# Substitutions at the glutaredoxin 3 interface: from L26I to D38A

F17 is the most distinctive feature of this site: an aromatic side chain beside P16, in the CPFC active-site motif of glutaredoxin 3 from a Planctomycetota bacterium. Y14 and C15 precede it in a loop. Around this largely nonpolar patch lie charged residues, with R23, R43 and R44 positive and D71 negative, and the small polar pair T55 and T56.

The structures and the binding outcomes below are all computed, and none has been measured.

Target sequence: MTTKPKVTVYRTAYCPFCIQAVRFLRELGVEFEEVSLDDHPDRRAFTSSILPGHTTVPLVVVGDRPLGGLDDLHALHRRGALLSALSG

The binder is a minibinder of 87 residues, and three of its helices meet the target. In the starting design, helix 2 places L26 and Q29 against F17. Helix 3 runs from P34, near T55, to K52, near Y14, and its D35 forms a salt bridge with R44. On helix 5, F76, T79, I80 and I83 cover P16 and its neighbours, while E82 pairs with R23.

Starting binder sequence: LRELIRRLRRNPNSVELIIRLFRRQLEAQRAGLPDEDDRAQRAMDRAVRRVKRDARLRRRLIREMRRQARPDERLFFETIEEILLAN

In silico complex, binder last:
Amino acid sequence: MTTKPKVTVYRTAYCPFCIQAVRFLRELGVEFEEVSLDDHPDRRAFTSSILPGHTTVPLVVVGDRPLGGLDDLHALHRRGALLSALSG
Amino acid sequence: LRELIRRLRRNPNSVELIIRLFRRQLEAQRAGLPDEDDRAQRAMDRAVRRVKRDARLRRRLIREMRRQARPDERLFFETIEEILLAN
Repeated sequence: MTTKPKVTVYRTAYCPFCIQAVRFLRELGVEFEEVSLDDHPDRRAFTSSILPGHTTVPLVVVGDRPLGGLDDLHALHRRGALLSALSG
Repeated sequence: LRELIRRLRRNPNSVELIIRLFRRQLEAQRAGLPDEDDRAQRAMDRAVRRVKRDARLRRRLIREMRRQARPDERLFFETIEEILLAN
């Protein structure tokens, strides 16, 4: 079992902001997995259960700590805190 | 948004209505309106599936998206173009 936090991007197939988030993380050299919610019966409930008030995709989670969506990644990046946040 | 979805149901190949749908999704995301964003995402999924299956519609839509894109829409529209052209 690894102790390194896993970065997960919850997404759907035709989500432009999800594609932008994935591209952003790839450009930063961050390892992550993508989890599709295309077949999930209630996406709003699922994402809200992970991050209260967050009802859309993308949702980026590091270990068990949610970071938010694309705008949240951009905000962390502007502060110089994104790579630290992604490392846990 | 409900009225736009209703109009699209009647005119599913309307490039104008499809672009309006894309803009409504962008607006809803930027405004933080989660209920409207979810409905826009489902409607966009249906529209994208239709456009991906129709090469003439796809070419017309991409051409018009490129022509109409405002500076603050360009990245979003380019991302949609990528989705439409992917297999």

## Trial 1: L26I

L26, on helix 2 of the binder, rests against the target's F17. The substitution exchanges one aliphatic side chain for another of the same size but different branching. With L26I in place, binding to the target is predicted to be about the same as for the starting design, which is retained. I26 makes only slight contact with F17. The similar size and polarity of the two residues may explain the small effect.

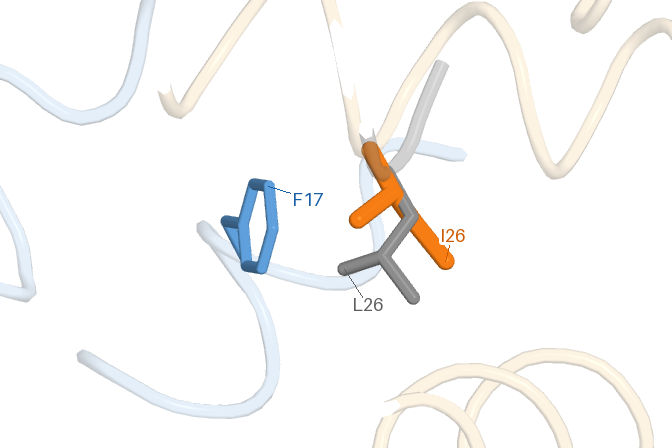
Close-up of L26I, with the old side chain in gray, the new one in orange and target residue F17 in blue. Each close-up shows one of several predicted models, with close polar atoms joined by dashes; the description keeps to bonds found in a majority of the models.

## Trial 2: Q29H

Q29 lies one helical turn beyond L26 and also touches F17. The substitution replaces its amide with an imidazole ring. There is reason to expect, from the model, that Q29H makes binding to the target stronger, and it is carried forward. H29 keeps the contact with F17 and adds both contact and a hydrogen bond with D71. A likely reason is that histidine offers an aromatic ring to F17 and a polar partner to the acid.

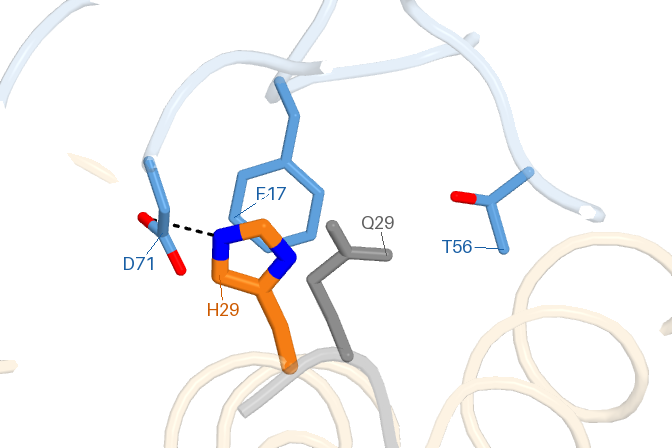
Close-up of Q29H, with target residues F17, T56 and D71.

## Trial 3: M44F + D45I

Both positions are on helix 3. M44 sits against P16, and D45 forms a salt bridge with R43. The pair of substitutions brings in a larger aromatic ring and removes a negative charge. If this binder is edited by M44F + D45I, it is predicted to bind the target less strongly, so the best design so far stays as it is. F44 reaches both Y14 and P16, and I45 touches Y14, but the salt bridge is gone, as are H29's contacts with D71 and Q25's with F17. The lost polar pairings probably outweigh the added nonpolar contact, though the two substitutions are not separated.

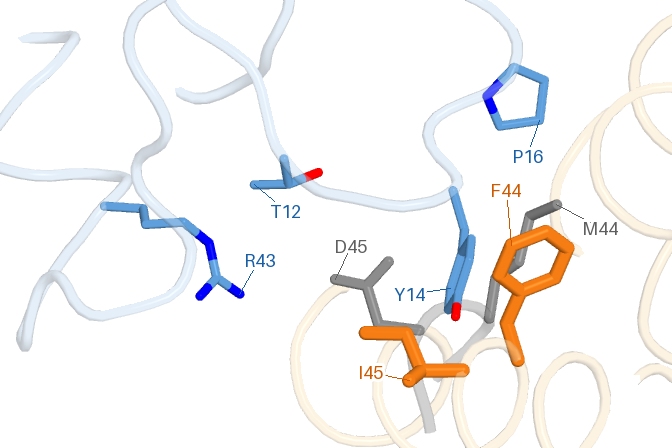
Close-up of M44F + D45I, with target residues T12, Y14, P16 and R43.

## Trial 4: H29E + M44P

H29 now touches F17 and hydrogen-bonds to D71, while M44 still lies on P16. The substitutions place an acid at 29 and a proline at 44, within helix 3. Following H29E + M44P, the complex with the target is predicted to be much less stable, and neither change is kept. E29 retains F17 but loses D71, P44 has no steady contact, and the binder shifts on the target. Two acids facing each other and a proline inside a helix are both plausible causes, and the trial cannot apportion the loss.

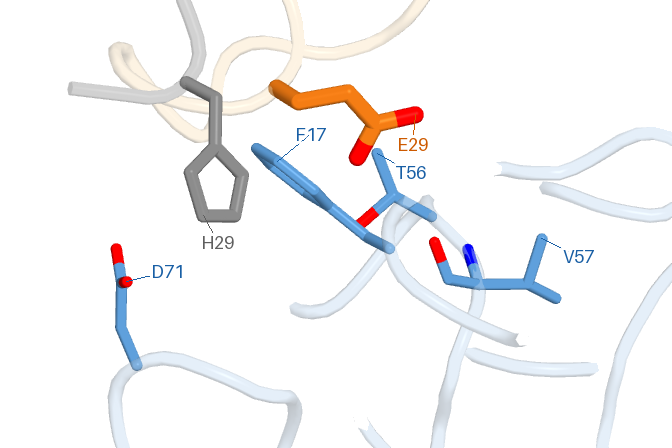
Close-up of H29E, with target residues F17, T56, V57 and D71.

## Trial 5: D38A

D38, near the start of helix 3, makes only slight contact with R44, T55 and T56. Alanine removes its charge and most of its side chain. With D38A in place, binding to the target is predicted to be about the same as for the best design so far, which is unchanged. A38 lies against R44, and the binder's Q41 gains contact with T56 and a hydrogen bond to the backbone of V57. Since D38 engages the target so lightly, little may be lost with it.

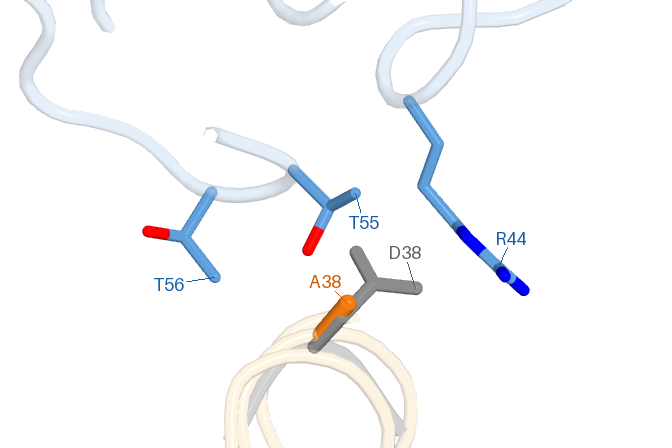
Close-up of D38A, with target residues R44, T55 and T56.

## Trial 6: D38R + L75Q

D38 is again the lightly engaged acid near R44. L75, on helix 5, rests against Q20. One substitution reverses a charge, and the other turns a nonpolar side chain polar. There is reason to expect, on computed grounds, that D38R + L75Q makes binding to the target neither stronger nor weaker, and the best design so far stands. R38 lies against R44 despite their like charges, and Q75 has little contact with Q20. These contacts do not explain why the outcome holds level.

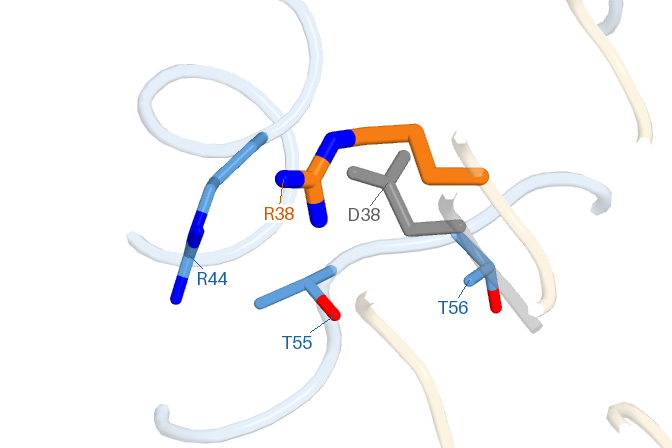
Close-up of D38R, with target residues R44, T55 and T56.

## Trial 7: H29L + D45F

H29 touches F17 and hydrogen-bonds to D71, and D45 pairs with R43. Both polar side chains give way to nonpolar ones. If this binder is edited by H29L + D45F, the prediction is that it will bind the target far less strongly, and the pair is set aside. The modelled complex is too uncertain for its new contacts to be read. Leucine cannot hydrogen-bond to D71, nor phenylalanine form a salt bridge with R43, so the loss of both pairings is a reasonable suspicion.

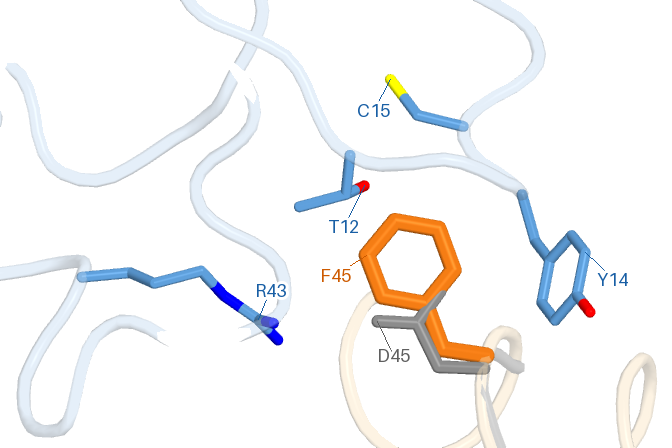
Close-up of D45F, with the variant laid onto the earlier design's pose and target residues T12, Y14, C15 and R43.

## Trial 8: D37L

D37, on helix 3, lies against T56 without a polar pairing. The substitution trades its charge for a larger nonpolar side chain. Following D37L, the complex with the target is predicted to be more stable, and L37 joins H29 in the best design so far. L37 still touches T56. Leucine probably suits this contact better because no charge has to be buried beside a residue that does not neutralise it.

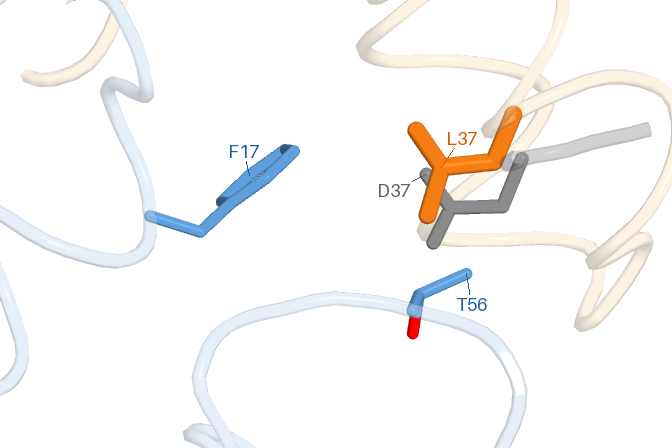
Close-up of D37L, with target residues F17 and T56.

## Trial 9: R42D + M44L

R42, on helix 3, sits near R43, a residue of like charge, and M44 lies on P16. The substitutions reverse the first charge and exchange one nonpolar side chain for another. With R42D + M44L in place, binding to the target is predicted to be about the same as for the best design so far, which remains in use. D42 forms a salt bridge with R44, but D35 loses its own with the same arginine. L44 keeps P16, and D38 and Q41 gain threonine contacts. The exchange of one salt bridge for another may account for the level result.

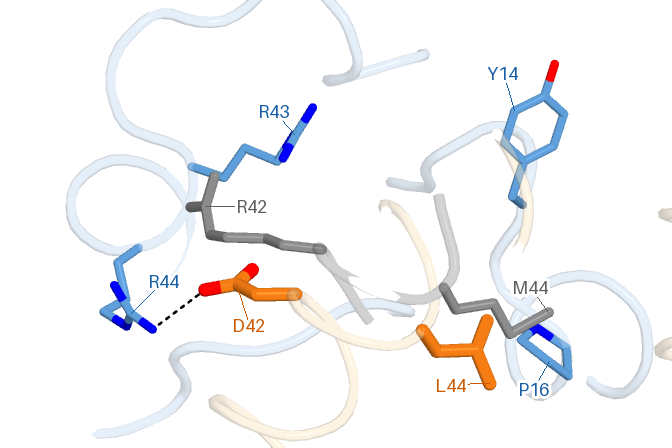
Close-up of R42D + M44L, with target residues Y14, P16, R43 and R44.

## Trial 10: D38E

In the current design D38 lies against R44. Glutamate keeps the negative charge on a longer side chain. There is reason to expect, from the prediction, that D38E makes binding to the target neither stronger nor weaker, and D38 is retained. E38 reaches R44, T55 and T56 and forms a salt bridge with R44, while D45 regains one with R43. The contacts look richer, yet they do not explain the absence of a gain.

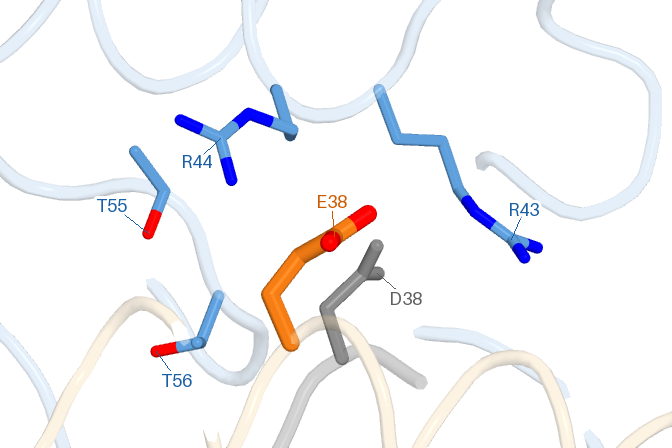
Close-up of D38E, with target residues R43, R44, T55 and T56.

## Trial 11: M44H

M44 covers P16 from helix 3. Histidine puts a polar aromatic ring in place of its flexible nonpolar chain. If this binder is edited by M44H, it is expected to bind the target just as strongly, so M44 stays. H44 touches Y14 and P16 and hydrogen-bonds to the backbone of Y14, while L75 loses its contact with Q20. The new polar contact may be offset by that loss.

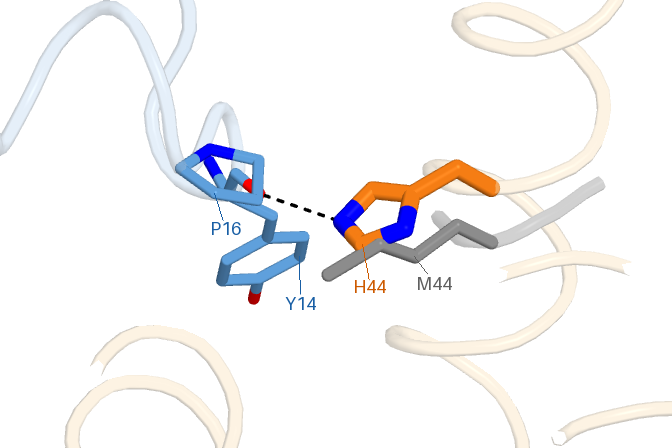
Close-up of M44H, with target residues Y14 and P16.

## Trial 12: A31L + F76H

A31, towards the end of helix 2, has no steady contact with the target. F76, on helix 5, lies against P16 and F17. The substitutions enlarge the first side chain and replace the second's aromatic ring with a more polar one. Following A31L + F76H, the complex with the target is predicted to be more stable, and both changes are carried forward. H76 keeps P16 and F17, and L31 still touches nothing on the target. Q25 gains P16 as L26 loses F17. The contacts do not show which substitution helps.

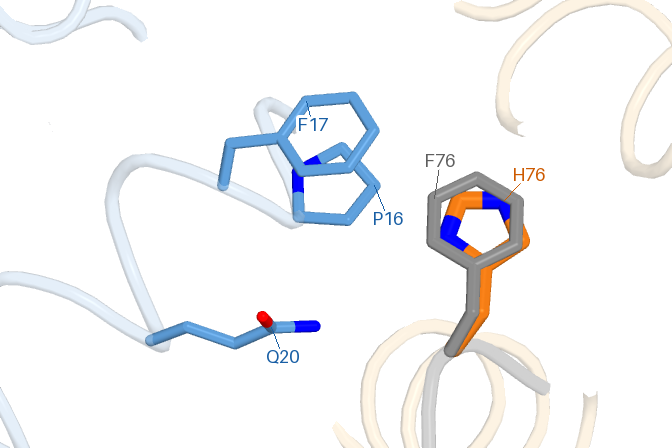
Close-up of F76H, with target residues P16, F17 and Q20.

## Trial 13: H29E + L75E

H29 touches F17 and hydrogen-bonds to D71, and L75 rests against Q20. Both become glutamate. With H29E + L75E in place, binding to the target is predicted to be weaker than for the best design so far, which is kept. E29 still meets F17 but now sits close to D71, and E75 still meets Q20. Repulsion between E29 and D71 is a likely contributor, although L75E may share in the loss.

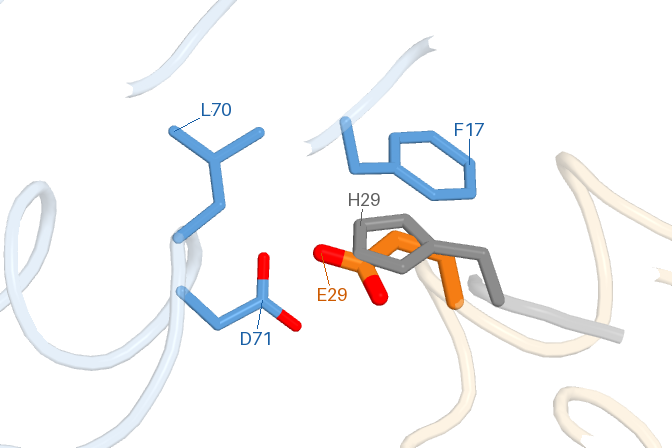
Close-up of H29E, with target residues F17, L70 and D71.

## Trial 14: P34G + D38A

P34, at the start of helix 3, makes slight contact with T55 and T56, while D38 now forms a salt bridge with R44. The substitutions leave two very small residues. There is reason to expect, computationally, that P34G + D38A makes binding to the target neither stronger nor weaker, and neither is adopted. The backbone of G34 hydrogen-bonds to T55, and L26 regains F17, while A38 keeps only slight threonine contact. These gains may balance the lost salt bridge.

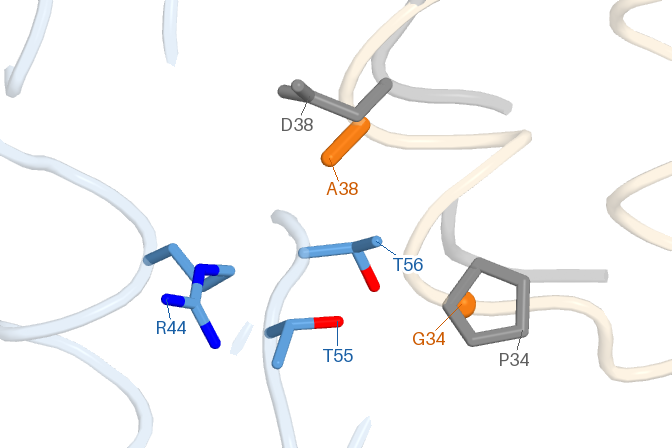
Close-up of P34G + D38A, with target residues R44, T55 and T56.

## Trial 15: Q25E + E82I

Q25, on helix 2, touches P16 and F17, and E82, on helix 5, forms a salt bridge with R23. One substitution adds a negative charge and the other removes one. If this binder is edited by Q25E + E82I, it is predicted to bind the target less strongly, and both original residues remain. E25 holds the same two contacts, but I82 hardly meets R23. The lost salt bridge is the likelier cause, without excluding a cost from Q25E.

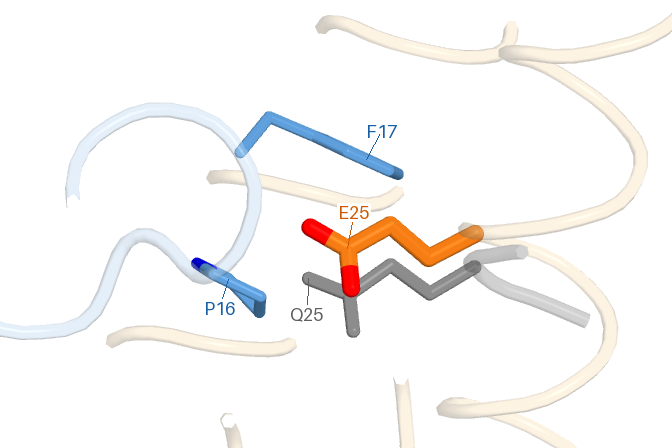
Close-up of Q25E, with target residues P16 and F17.

## Trial 16: P34G

P34 again makes slight contact with T55 and T56, and here glycine replaces it alone. Following P34G, the complex with the target is predicted to be equally stable, and the proline is retained. G34 touches the same threonines just as lightly, and L26 regains F17. A position with so little contact probably has little to lose.

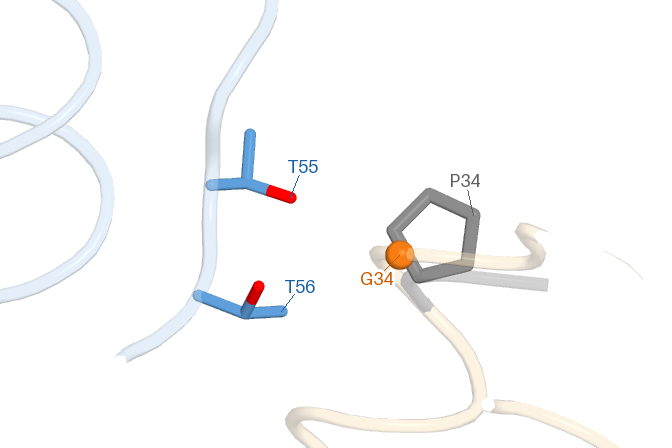
Close-up of P34G, with target residues T55 and T56.

## Trial 17: Q25S + L75F

Q25 lies against P16 and F17, and L75 against Q20. The first side chain is shortened, and the second becomes a larger aromatic one. With Q25S + L75F in place, binding to the target is predicted to be far weaker than for the best design so far, which is unchanged. S25 loses P16 and only grazes F17, whereas F75 keeps Q20. Serine is probably too short to cover the patch, but the bulk of F75 may also contribute.

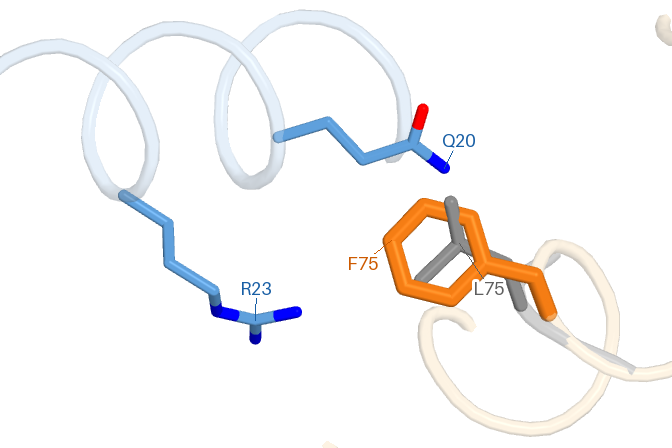
Close-up of L75F, with target residues Q20 and R23.

## Trial 18: E36I

E36, on helix 3, has no steady contact with the target. Isoleucine replaces its charge with a branched nonpolar side chain. There is reason to expect, from the model, that E36I makes binding to the target neither stronger nor weaker, and E36 stays. I36 also lacks a steady contact, which fits the absence of an effect.

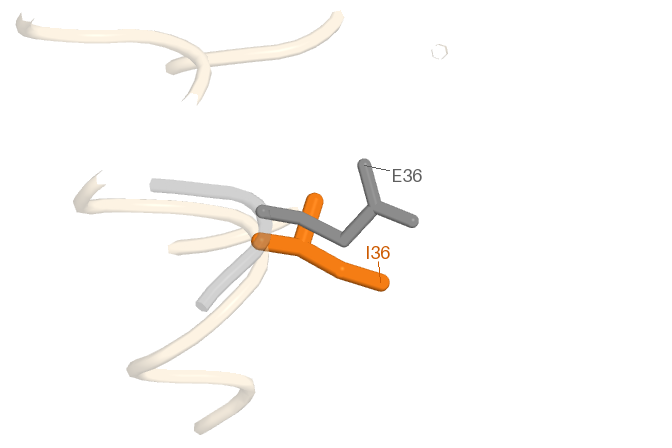
Close-up of E36I, with no target residue close enough to be drawn.

## Trial 19: D38A

D38 lies against R44 and forms a salt bridge with it. Alanine, tested here on its own in the current design, removes that pairing. If this binder is edited by D38A, it is predicted to bind the target just as strongly, and D38 is retained. A38 has no steady contact with the target. The salt bridge may be worth little here, perhaps because D35 also pairs with R44.

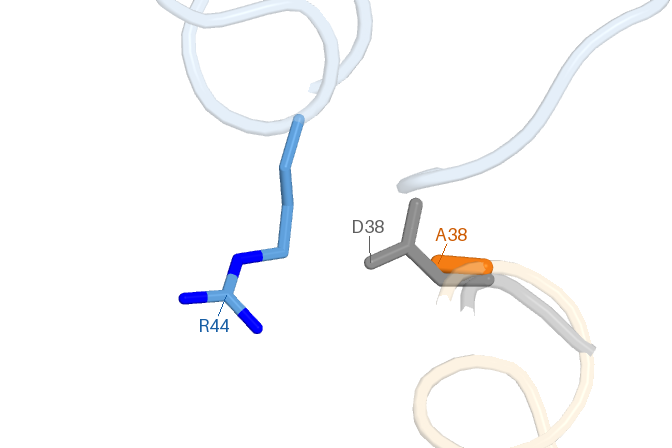
Close-up of D38A, with target residue R44.

## The final design: Q29H + A31L + D37L + F76H

The overall best design is the one reached with A31L + F76H, which also carries Q29H and D37L. Its predicted binding is far stronger than that of the starting design, and its modelled interface is confident.

Final binder sequence: LRELIRRLRRNPNSVELIIRLFRRQLEAHRLGLPDELDRAQRAMDRAVRRVKRDARLRRRLIREMRRQARPDERLHFETIEEILLAN

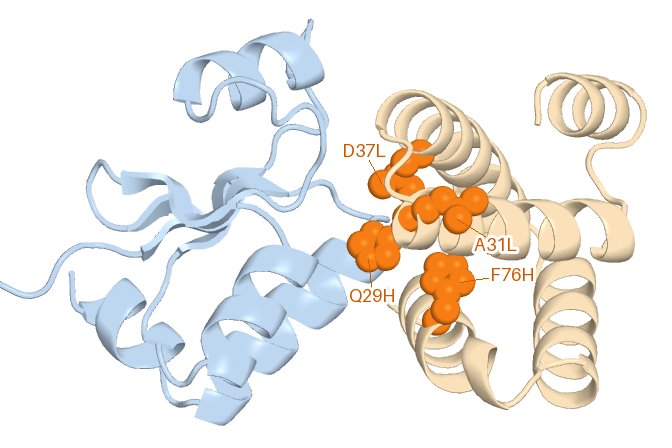
The whole final complex, with the target in pale blue, the binder in pale orange and the side chains that differ from the start as orange spheres.

## What this target wants from a binder

The predictions favor a binder that covers P16 and F17 with closely fitted side chains and meets the surrounding charges with opposite or hydrogen-bonding partners. In the final model, Q25, H29, L37 and H76 meet F17, while M44, T79, I80 and I83 join Q25 and H76 around P16. V48, R49 and K52 line Y14, but they are never varied, so their importance is untested.

Position 29 favors a side chain that can both touch F17 and hydrogen-bond to D71. Histidine does so, and its gain over glutamine is seen in isolation. Glutamate and leucine appear only in weaker combinations, so their separate costs are unknown, but an acid facing D71 is best avoided. Position 37 favors nonpolar leucine over aspartate. Histidine at 76 is compatible with P16 and F17, though its benefit cannot be separated from that of A31L.

Position 44 accepts methionine or histidine equally, and leucine is tolerated alongside R42D. Phenylalanine and proline occur only in losing pairs. An acid at 45 can pair with R43, and both nonpolar replacements belong to weaker combinations. Keeping E82 opposite R23 and a side chain of glutamine's length at 25 is prudent on similar, unseparated evidence. At 75, glutamine is tolerated alongside D38R, while glutamate and phenylalanine appear only in losing pairs.

Other positions are forgiving. L26I, P34G and E36I change little, and D38 can become alanine or glutamate without a predicted effect, even when a salt bridge with R44 is lost or kept. An added contact is therefore no guarantee of stronger predicted binding. The predictions favor matching charge and polarity around F17 over simply adding bulk or more contacts.